A surface that mixes hydrocarbon with charge poses a double problem: a binder must cover the nonpolar patches closely while leaving the charged groups around them either paired or in water. The target here, a leucine rich repeat variant from Demequina, offers such a site, where helices and loops set leucine, valine and proline among acidic and basic side chains. The binder is a helical miniprotein of 65 residues. All structures and outcomes described here come from model predictions, and none from experiment.

Target sequence: MLNESRPGAPGPLDPSLSDNDLAQLARSDEAKVRAGAAAHPNTPLTLILKLARDEANSVRAGVARNPRRDIPEEVFRELASDKAPDVVFALIANDAVPDSVIARVMRGKHKDAIGPAKARLAKKGGGMTGLLGALRS

Starting binder: DEDLSAEEMESLLRRFFRALRRMRKGGPSRREREVAEFFLGNDEYFERFIRRLMERRRRRRRRKQ

The two are predicted to dock like this:
Amino acid sequence: MLNESRPGAPGPLDPSLSDNDLAQLARSDEAKVRAGAAAHPNTPLTLILKLARDEANSVRAGVARNPRRDIPEEVFRELASDKAPDVVFALIANDAVPDSVIARVMRGKHKDAIGPAKARLAKKGGGMTGLLGALRS
Amino acid sequence: DEDLSAEEMESLLRRFFRALRRMRKGGPSRREREVAEFFLGNDEYFERFIRRLMERRRRRRRRKQ
Repeated sequence: MLNESRPGAPGPLDPSLSDNDLAQLARSDEAKVRAGAAAHPNTPLTLILKLARDEANSVRAGVARNPRRDIPEEVFRELASDKAPDVVFALIANDAVPDSVIARVMRGKHKDAIGPAKARLAKKGGGMTGLLGALRS
Repeated sequence: DEDLSAEEMESLLRRFFRALRRMRKGGPSRREREVAEFFLGNDEYFERFIRRLMERRRRRRRRKQ
């Protein structure tokens, strides 16, 4: 069912995938397929938790990109300390990730991410006040 | 489904994530393992638990002014 595109369909991630379909994708031996499940808006939270601990960077980055607004920030907080820069940059780009998590990125080991993280916090929080508030959380 | 206070829900979630972290390293305590196994084995309950927790977090932010 996971063709890259279909006529009239929303692109490669079919929004009609069932929980069972997503669980099958999450068990694939191909990291690219698991990453698709990790980023899918309908993926159940328990699968998201499993995929957030995946050995492949691309899969964990998929979780970091997931648009669900009800993923507990603790998931993203773990990813903010991820060894892979791709995961950390995916967090910064994801509007669903809370500012407190982005502030944690600035305290982490990926110094290249500090600039983008700071820029994101400044836009949302109105400059220094927003930045300081996010860092205290 | 028990009527947990917001503080109890936060504590339970904290223990759960601590357990997940420890599963990679040195194994969780028995209590931590019990929490993790319960949530991971009960998808629908976990989804409802998180929905309630996030709702309570939203109400707390509004009262903070």

At the start, the binder's first helix lays Phe16 and Phe17 against the target's Leu49, while its third helix covers the target's Leu45 with Phe46, Glu47 and Ile50. Salt bridges join binder Arg21, Glu47 and Arg57 to target Glu78, Arg68 and Glu74, respectively.

In the first trial, L20W/F46Y has lower predicted affinity than the starting design. Binder Leu20 only grazes the target's Arg53, whereas binder Phe46 rests on the target's Leu45, Thr46 and Leu49. The variant cannot be placed reliably. The bulky indole or the added hydroxyl may fit poorly, but the two effects cannot be separated.

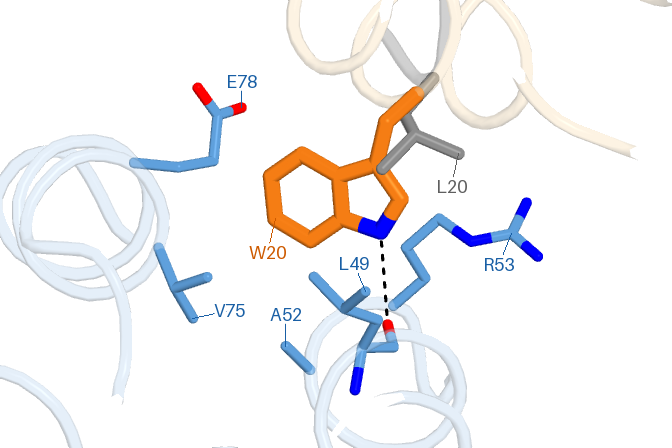
L20W near target Leu49, Ala52, Arg53, Val75 and Glu78, with the old side chain gray, the new one orange and target residues blue. In every panel, a dashed line is a polar contact in that particular model; the text counts only contacts that most of the models share.

The D43P variant is predicted to bind the target better. In the binder's third helix, Asp43 touches the target's Thr46 and forms a hydrogen bond with it. Proline gives up the bond but keeps the touch, and binder Leu40 now reaches Thr46 too. A rigid, uncharged ring may suit this spot better than a carboxylate that is costly to dehydrate. The mutation is carried forward.

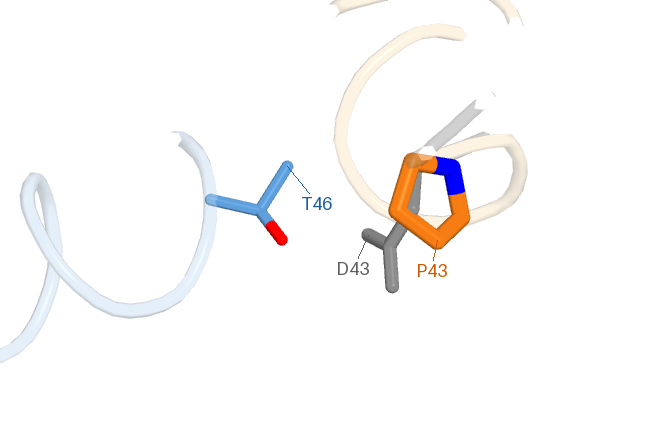
D43P beside target Thr46.

The binder is next changed by E10A/L40M, and the predicted result is stronger binding. Alanine removes a first-helix charge that lay close to the target's Glu74, while methionine, in the second helix, maintains leucine's contact with target Thr46. Binder Leu13 gains the target's Pro72 and Glu74, and Phe16 gains Thr46, although Phe17 leaves Glu74 and Pro43 leaves Thr46. Relief of repulsion is a plausible cause, though neither mutation is tested alone. Both are kept.

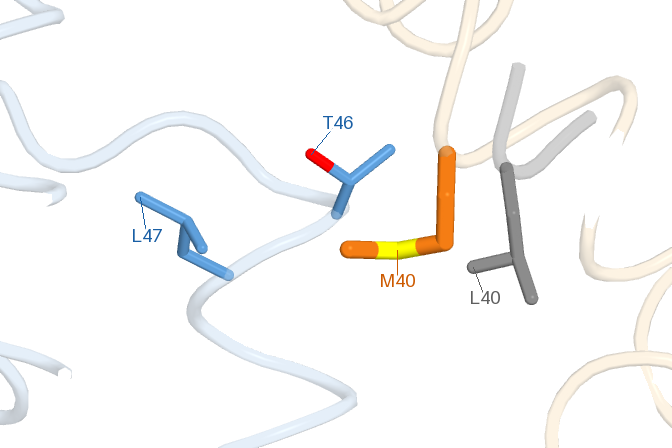
L40M with target Thr46 and Leu47.

For L13F/L20Y, predicted binding is sharply down. In the best design so far, binder Leu13 lies against the target's Pro72 and Glu74, and binder Leu20 against its Leu49 and Lys50. With aromatic rings at both positions, no dependable arrangement emerges, which suggests that at least one lacks room.

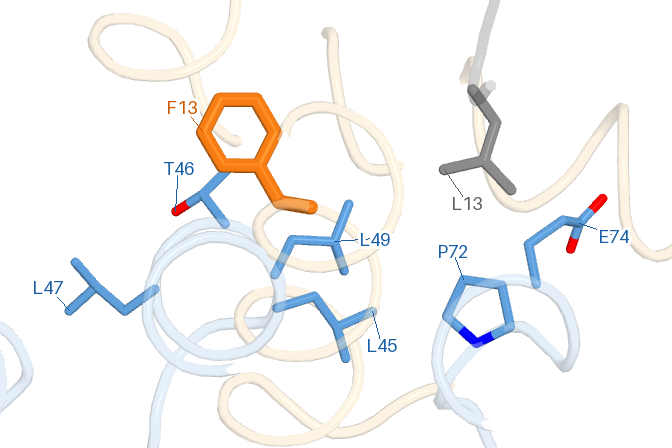
L13F overlaid on the earlier design's pose, with target Leu45, Thr46, Leu47, Leu49, Pro72 and Glu74.

Between R14E/E47S and the best design so far, the prediction strongly favors the latter. Binder Arg14 merely brushes the target's Glu74, but binder Glu47 lies against target Leu45, hydrogen-bonds to its backbone and pairs with target Arg68, despite the nearby Asp70. The variant's position is uncertain. Serine is probably too short for these links, and Glu14 may add repulsion from Glu74.

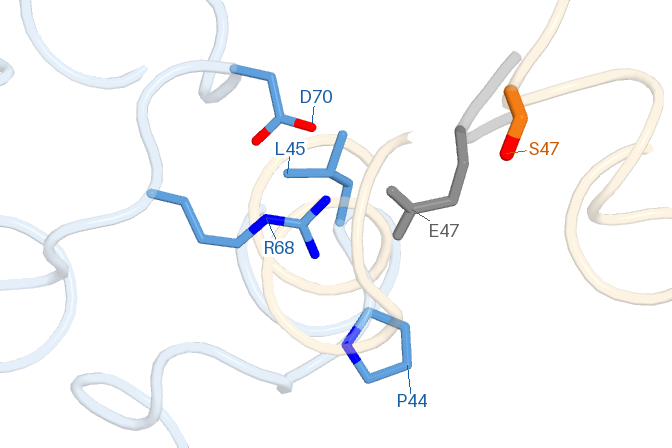
E47S overlaid on the earlier design's pose, with target Pro44, Leu45, Arg68 and Asp70.

Variant F17A/M40F has much lower predicted affinity. Binder Phe17 spans the target's Leu49, Ala52, Arg53, Val75 and Glu78, and its backbone forms a hydrogen bond with Arg53. Alanine cannot fill that space, and phenylalanine at binder position 40 may crowd target Thr46, where methionine sat. Either could explain why no convincing complex forms in the model.

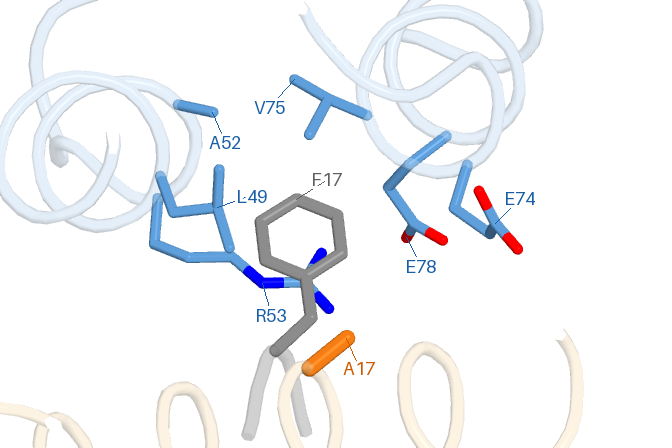
F17A overlaid on the earlier design's pose, with target Leu49, Ala52, Arg53, Glu74, Val75 and Glu78.

F17R on its own is expected to bind far worse. The binder adopts a different pose, in which Arg17 has no lasting contact with the target. This isolates position 17: the patch around target Leu49 and Val75 appears to need a broad nonpolar face, which a flexible, charged chain cannot supply even with target Glu78 nearby.

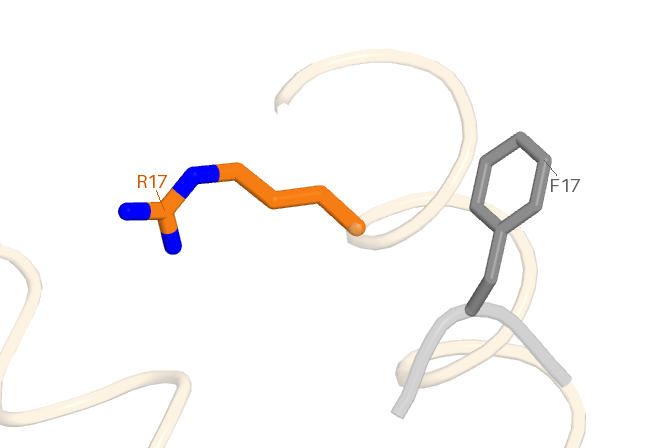
F17R, with the old binder overlaid on the new pose and no target residue near enough to draw.

Changing the binder by R24E/M40S brings a large predicted impairment, and the binding geometry becomes unclear. Binder Arg24 had donated a hydrogen bond to the backbone of target Arg53. Glutamate cannot do so, and it would bring negative charge toward the target's Asp54 and Glu55. Serine meanwhile shortens the binder side chain that covered target Thr46, so the cause remains ambiguous.

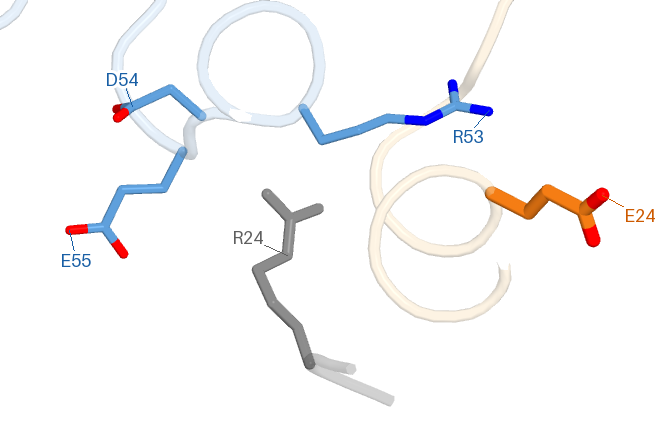
R24E overlaid on the earlier design's pose, with target Arg53, Asp54 and Glu55.

With S5T, predicted binding is flat. Neither serine nor threonine at this binder loop position makes persistent contact with the target, so the extra methyl group presumably has little to act on. Serine stays.

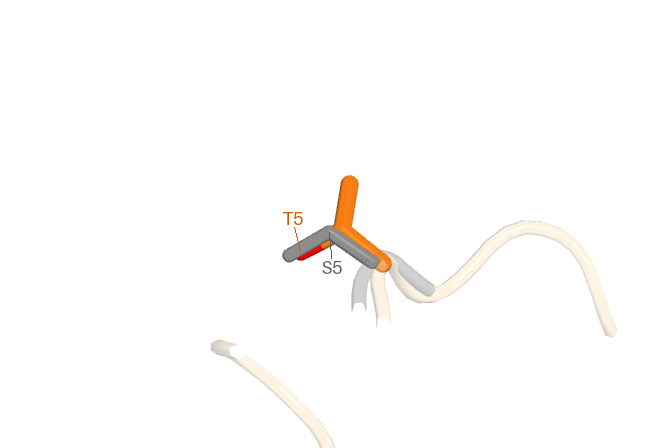
S5T, with no target residue near enough to draw.

Set against F46N/R57Q, the best design so far has a large predicted advantage. Asparagine replaces the binder ring that covers target Leu45, Thr46 and Leu49, and glutamine removes the charge that pairs with target Glu74. The variant finds no well-defined placement, consistent with the third helix losing a nonpolar anchor, an electrostatic one, or both.

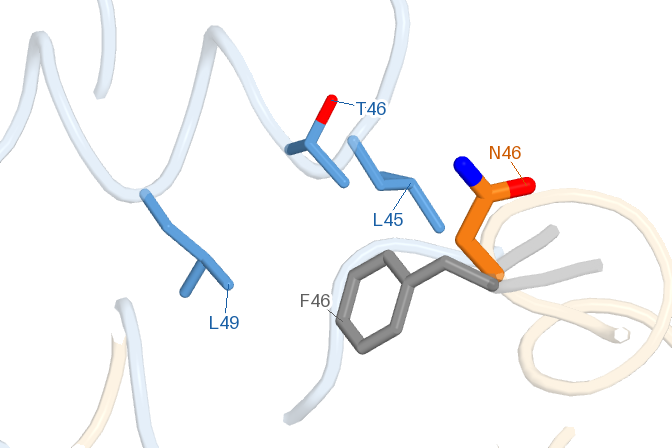
F46N with target Leu45, Thr46 and Leu49.

Variant R21N/R24K has lower computed affinity. Binder Arg21 by now lies against the target's Arg53, like charge beside like. Asparagine keeps that contact and adds a hydrogen bond, while Lys24 preserves the bond to the Arg53 backbone. Binder Phe17, however, loses its backbone hydrogen bond to Arg53. The local exchanges look harmless, so the contacts explain the decline only in part.

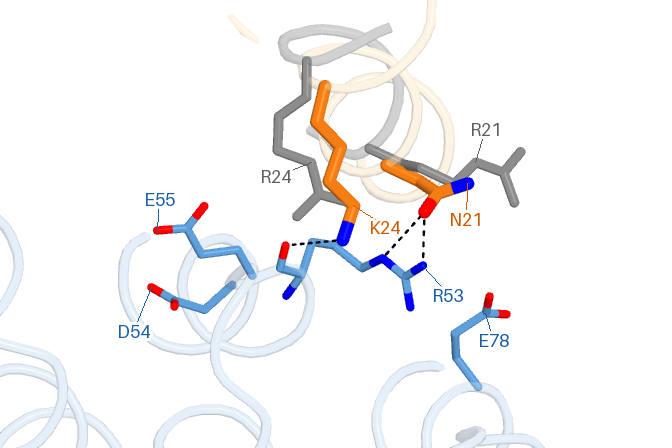
R21N/R24K with target Arg53, Asp54, Glu55 and Glu78.

The F16Y/F17M variant is predicted to bind the target less well. Binder Tyr16 retains target Leu49 but loses Thr46, as does binder Met40. Met17 keeps the target's Val75 and Glu78 and picks up Glu74, but lets go of Leu49, Ala52 and Arg53. A salt bridge from binder Arg21 to target Glu78 evidently does not compensate. Methionine may be a partial substitute for the ring, though tyrosine could also contribute to the loss.

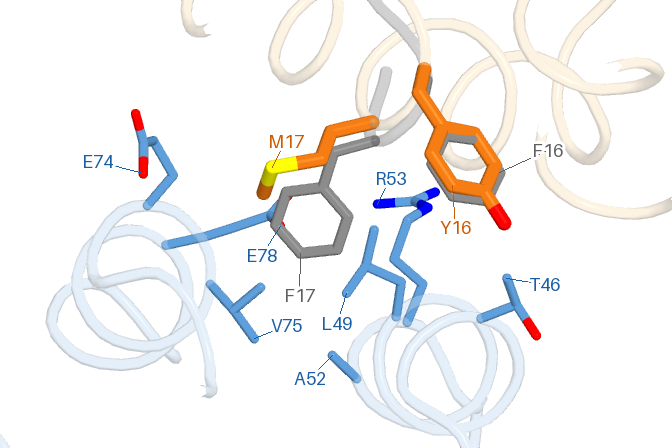
F16Y/F17M with target Thr46, Leu49, Ala52, Arg53, Glu74, Val75 and Glu78.

When the binder carries R21I/E47S, predicted binding is severely impaired, with no trustworthy model of the complex. Isoleucine removes the like charge beside target Arg53, but serine again replaces the binder glutamate that engages target Leu45 and Arg68. Both variants containing E47S fare badly, which casts suspicion on that mutation without isolating it.

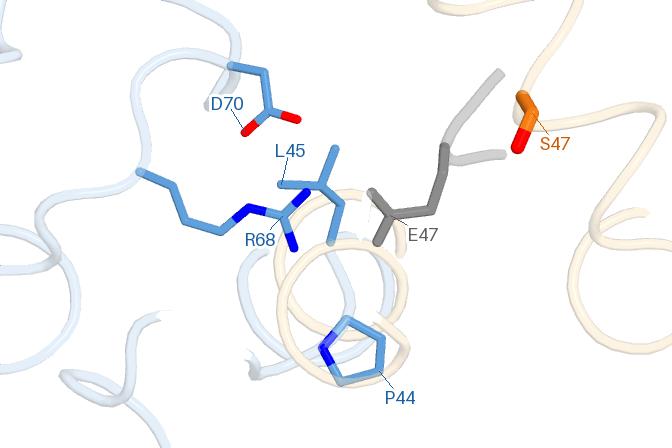
E47S overlaid on the earlier design's pose, with target Pro44, Leu45, Arg68 and Asp70.

For L13Q, predicted binding is far down. Binder Leu13 had nestled against the target's Pro72 and Glu74; glutamine holds no stable contact, and the binder sits differently. Because glutamine is of broadly similar size, its polar amide is the likely difficulty against the proline ring.

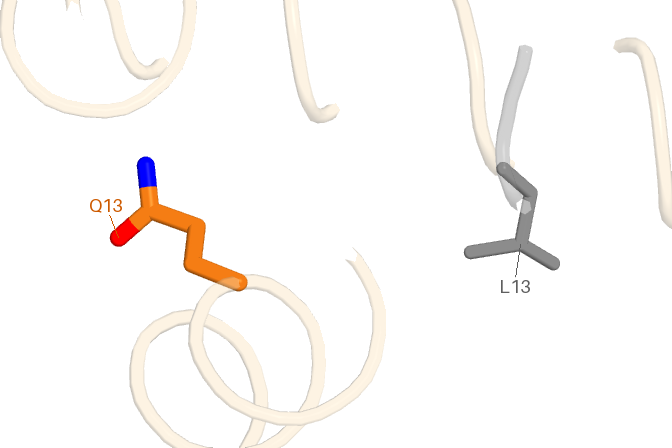
L13Q, with the old binder overlaid on the new pose and no target residue near enough to draw.

L20E trails the best design so far by a wide predicted margin, and its placement is unresolved. Binder Leu20 covers the target's Leu49 and Lys50. A carboxylate might seem a good partner for the lysine, but the result suggests that nonpolar cover matters more here.

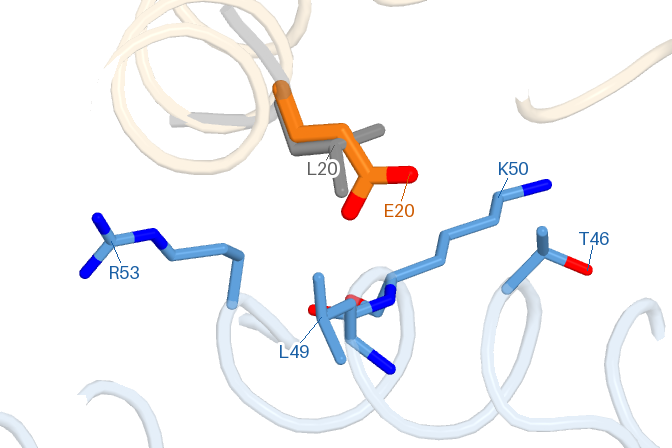
L20E overlaid on the earlier design's pose, with target Thr46, Leu49, Lys50 and Arg53.

Variant D1L/R21E has higher predicted affinity. Binder position 1, in a loop, stays clear of lasting contact with either side chain. At position 21, glutamate still lies against the target's Arg53 but replaces repulsion with a salt bridge, and binder Arg24 gains contact with target Asp54. The charge reversal is the likelier cause, although it is not tested alone. Both mutations are kept.

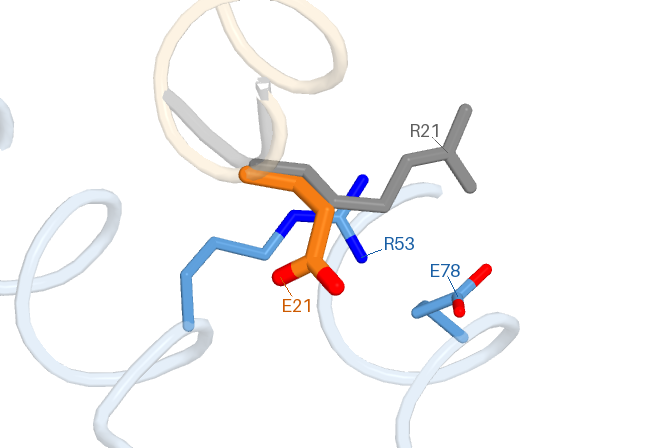
R21E with target Arg53 and Glu78.

The best design overall thus carries D1L/E10A/R21E/L40M/D43P. It is predicted to bind far better than the start, and its interface is modelled with confidence.

Final binder: LEDLSAEEMASLLRRFFRALERMRKGGPSRREREVAEFFMGNPEYFERFIRRLMERRRRRRRRKQ

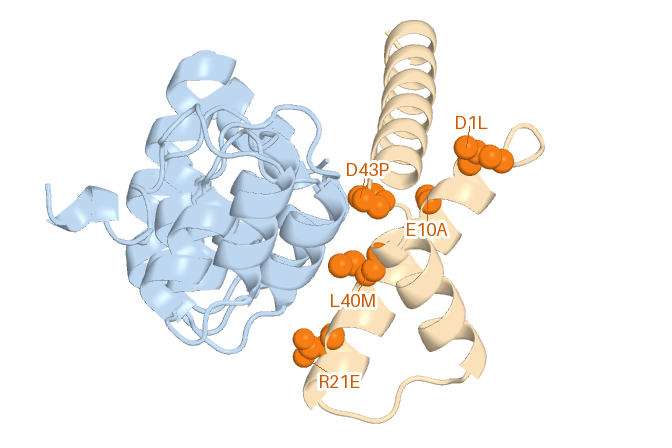
The whole final complex, with the target pale blue, the binder pale orange and side chains that differ from the start as orange spheres.

The predictions favor a nonpolar core with well-matched charges around it. The firmest evidence is on the binder's first helix: leucine at 13 against target Pro72, phenylalanine at 17 across Leu49, Ala52 and Val75, and leucine at 20 over Leu49 and Lys50. Binder Phe16, Phe46 and Ile50 extend the cover over target Leu45 and Leu49, and Met40 meets Thr46, although none is tested singly. Proline is preferred to aspartate at binder position 43.

At the rim, the favored design sets binder Glu21 against target Arg53, Arg24 against the Arg53 backbone and the acidic loop beyond it, Glu47 against Arg68 and the Leu45 backbone, and Arg57 against Glu74. The predictions argue against polar or charged side chains at binder positions 13, 17 and 20. More tentatively, they discourage larger aromatics in the core, shortening Glu47, and placing acids at binder positions 10 or 14 near the target's Glu74.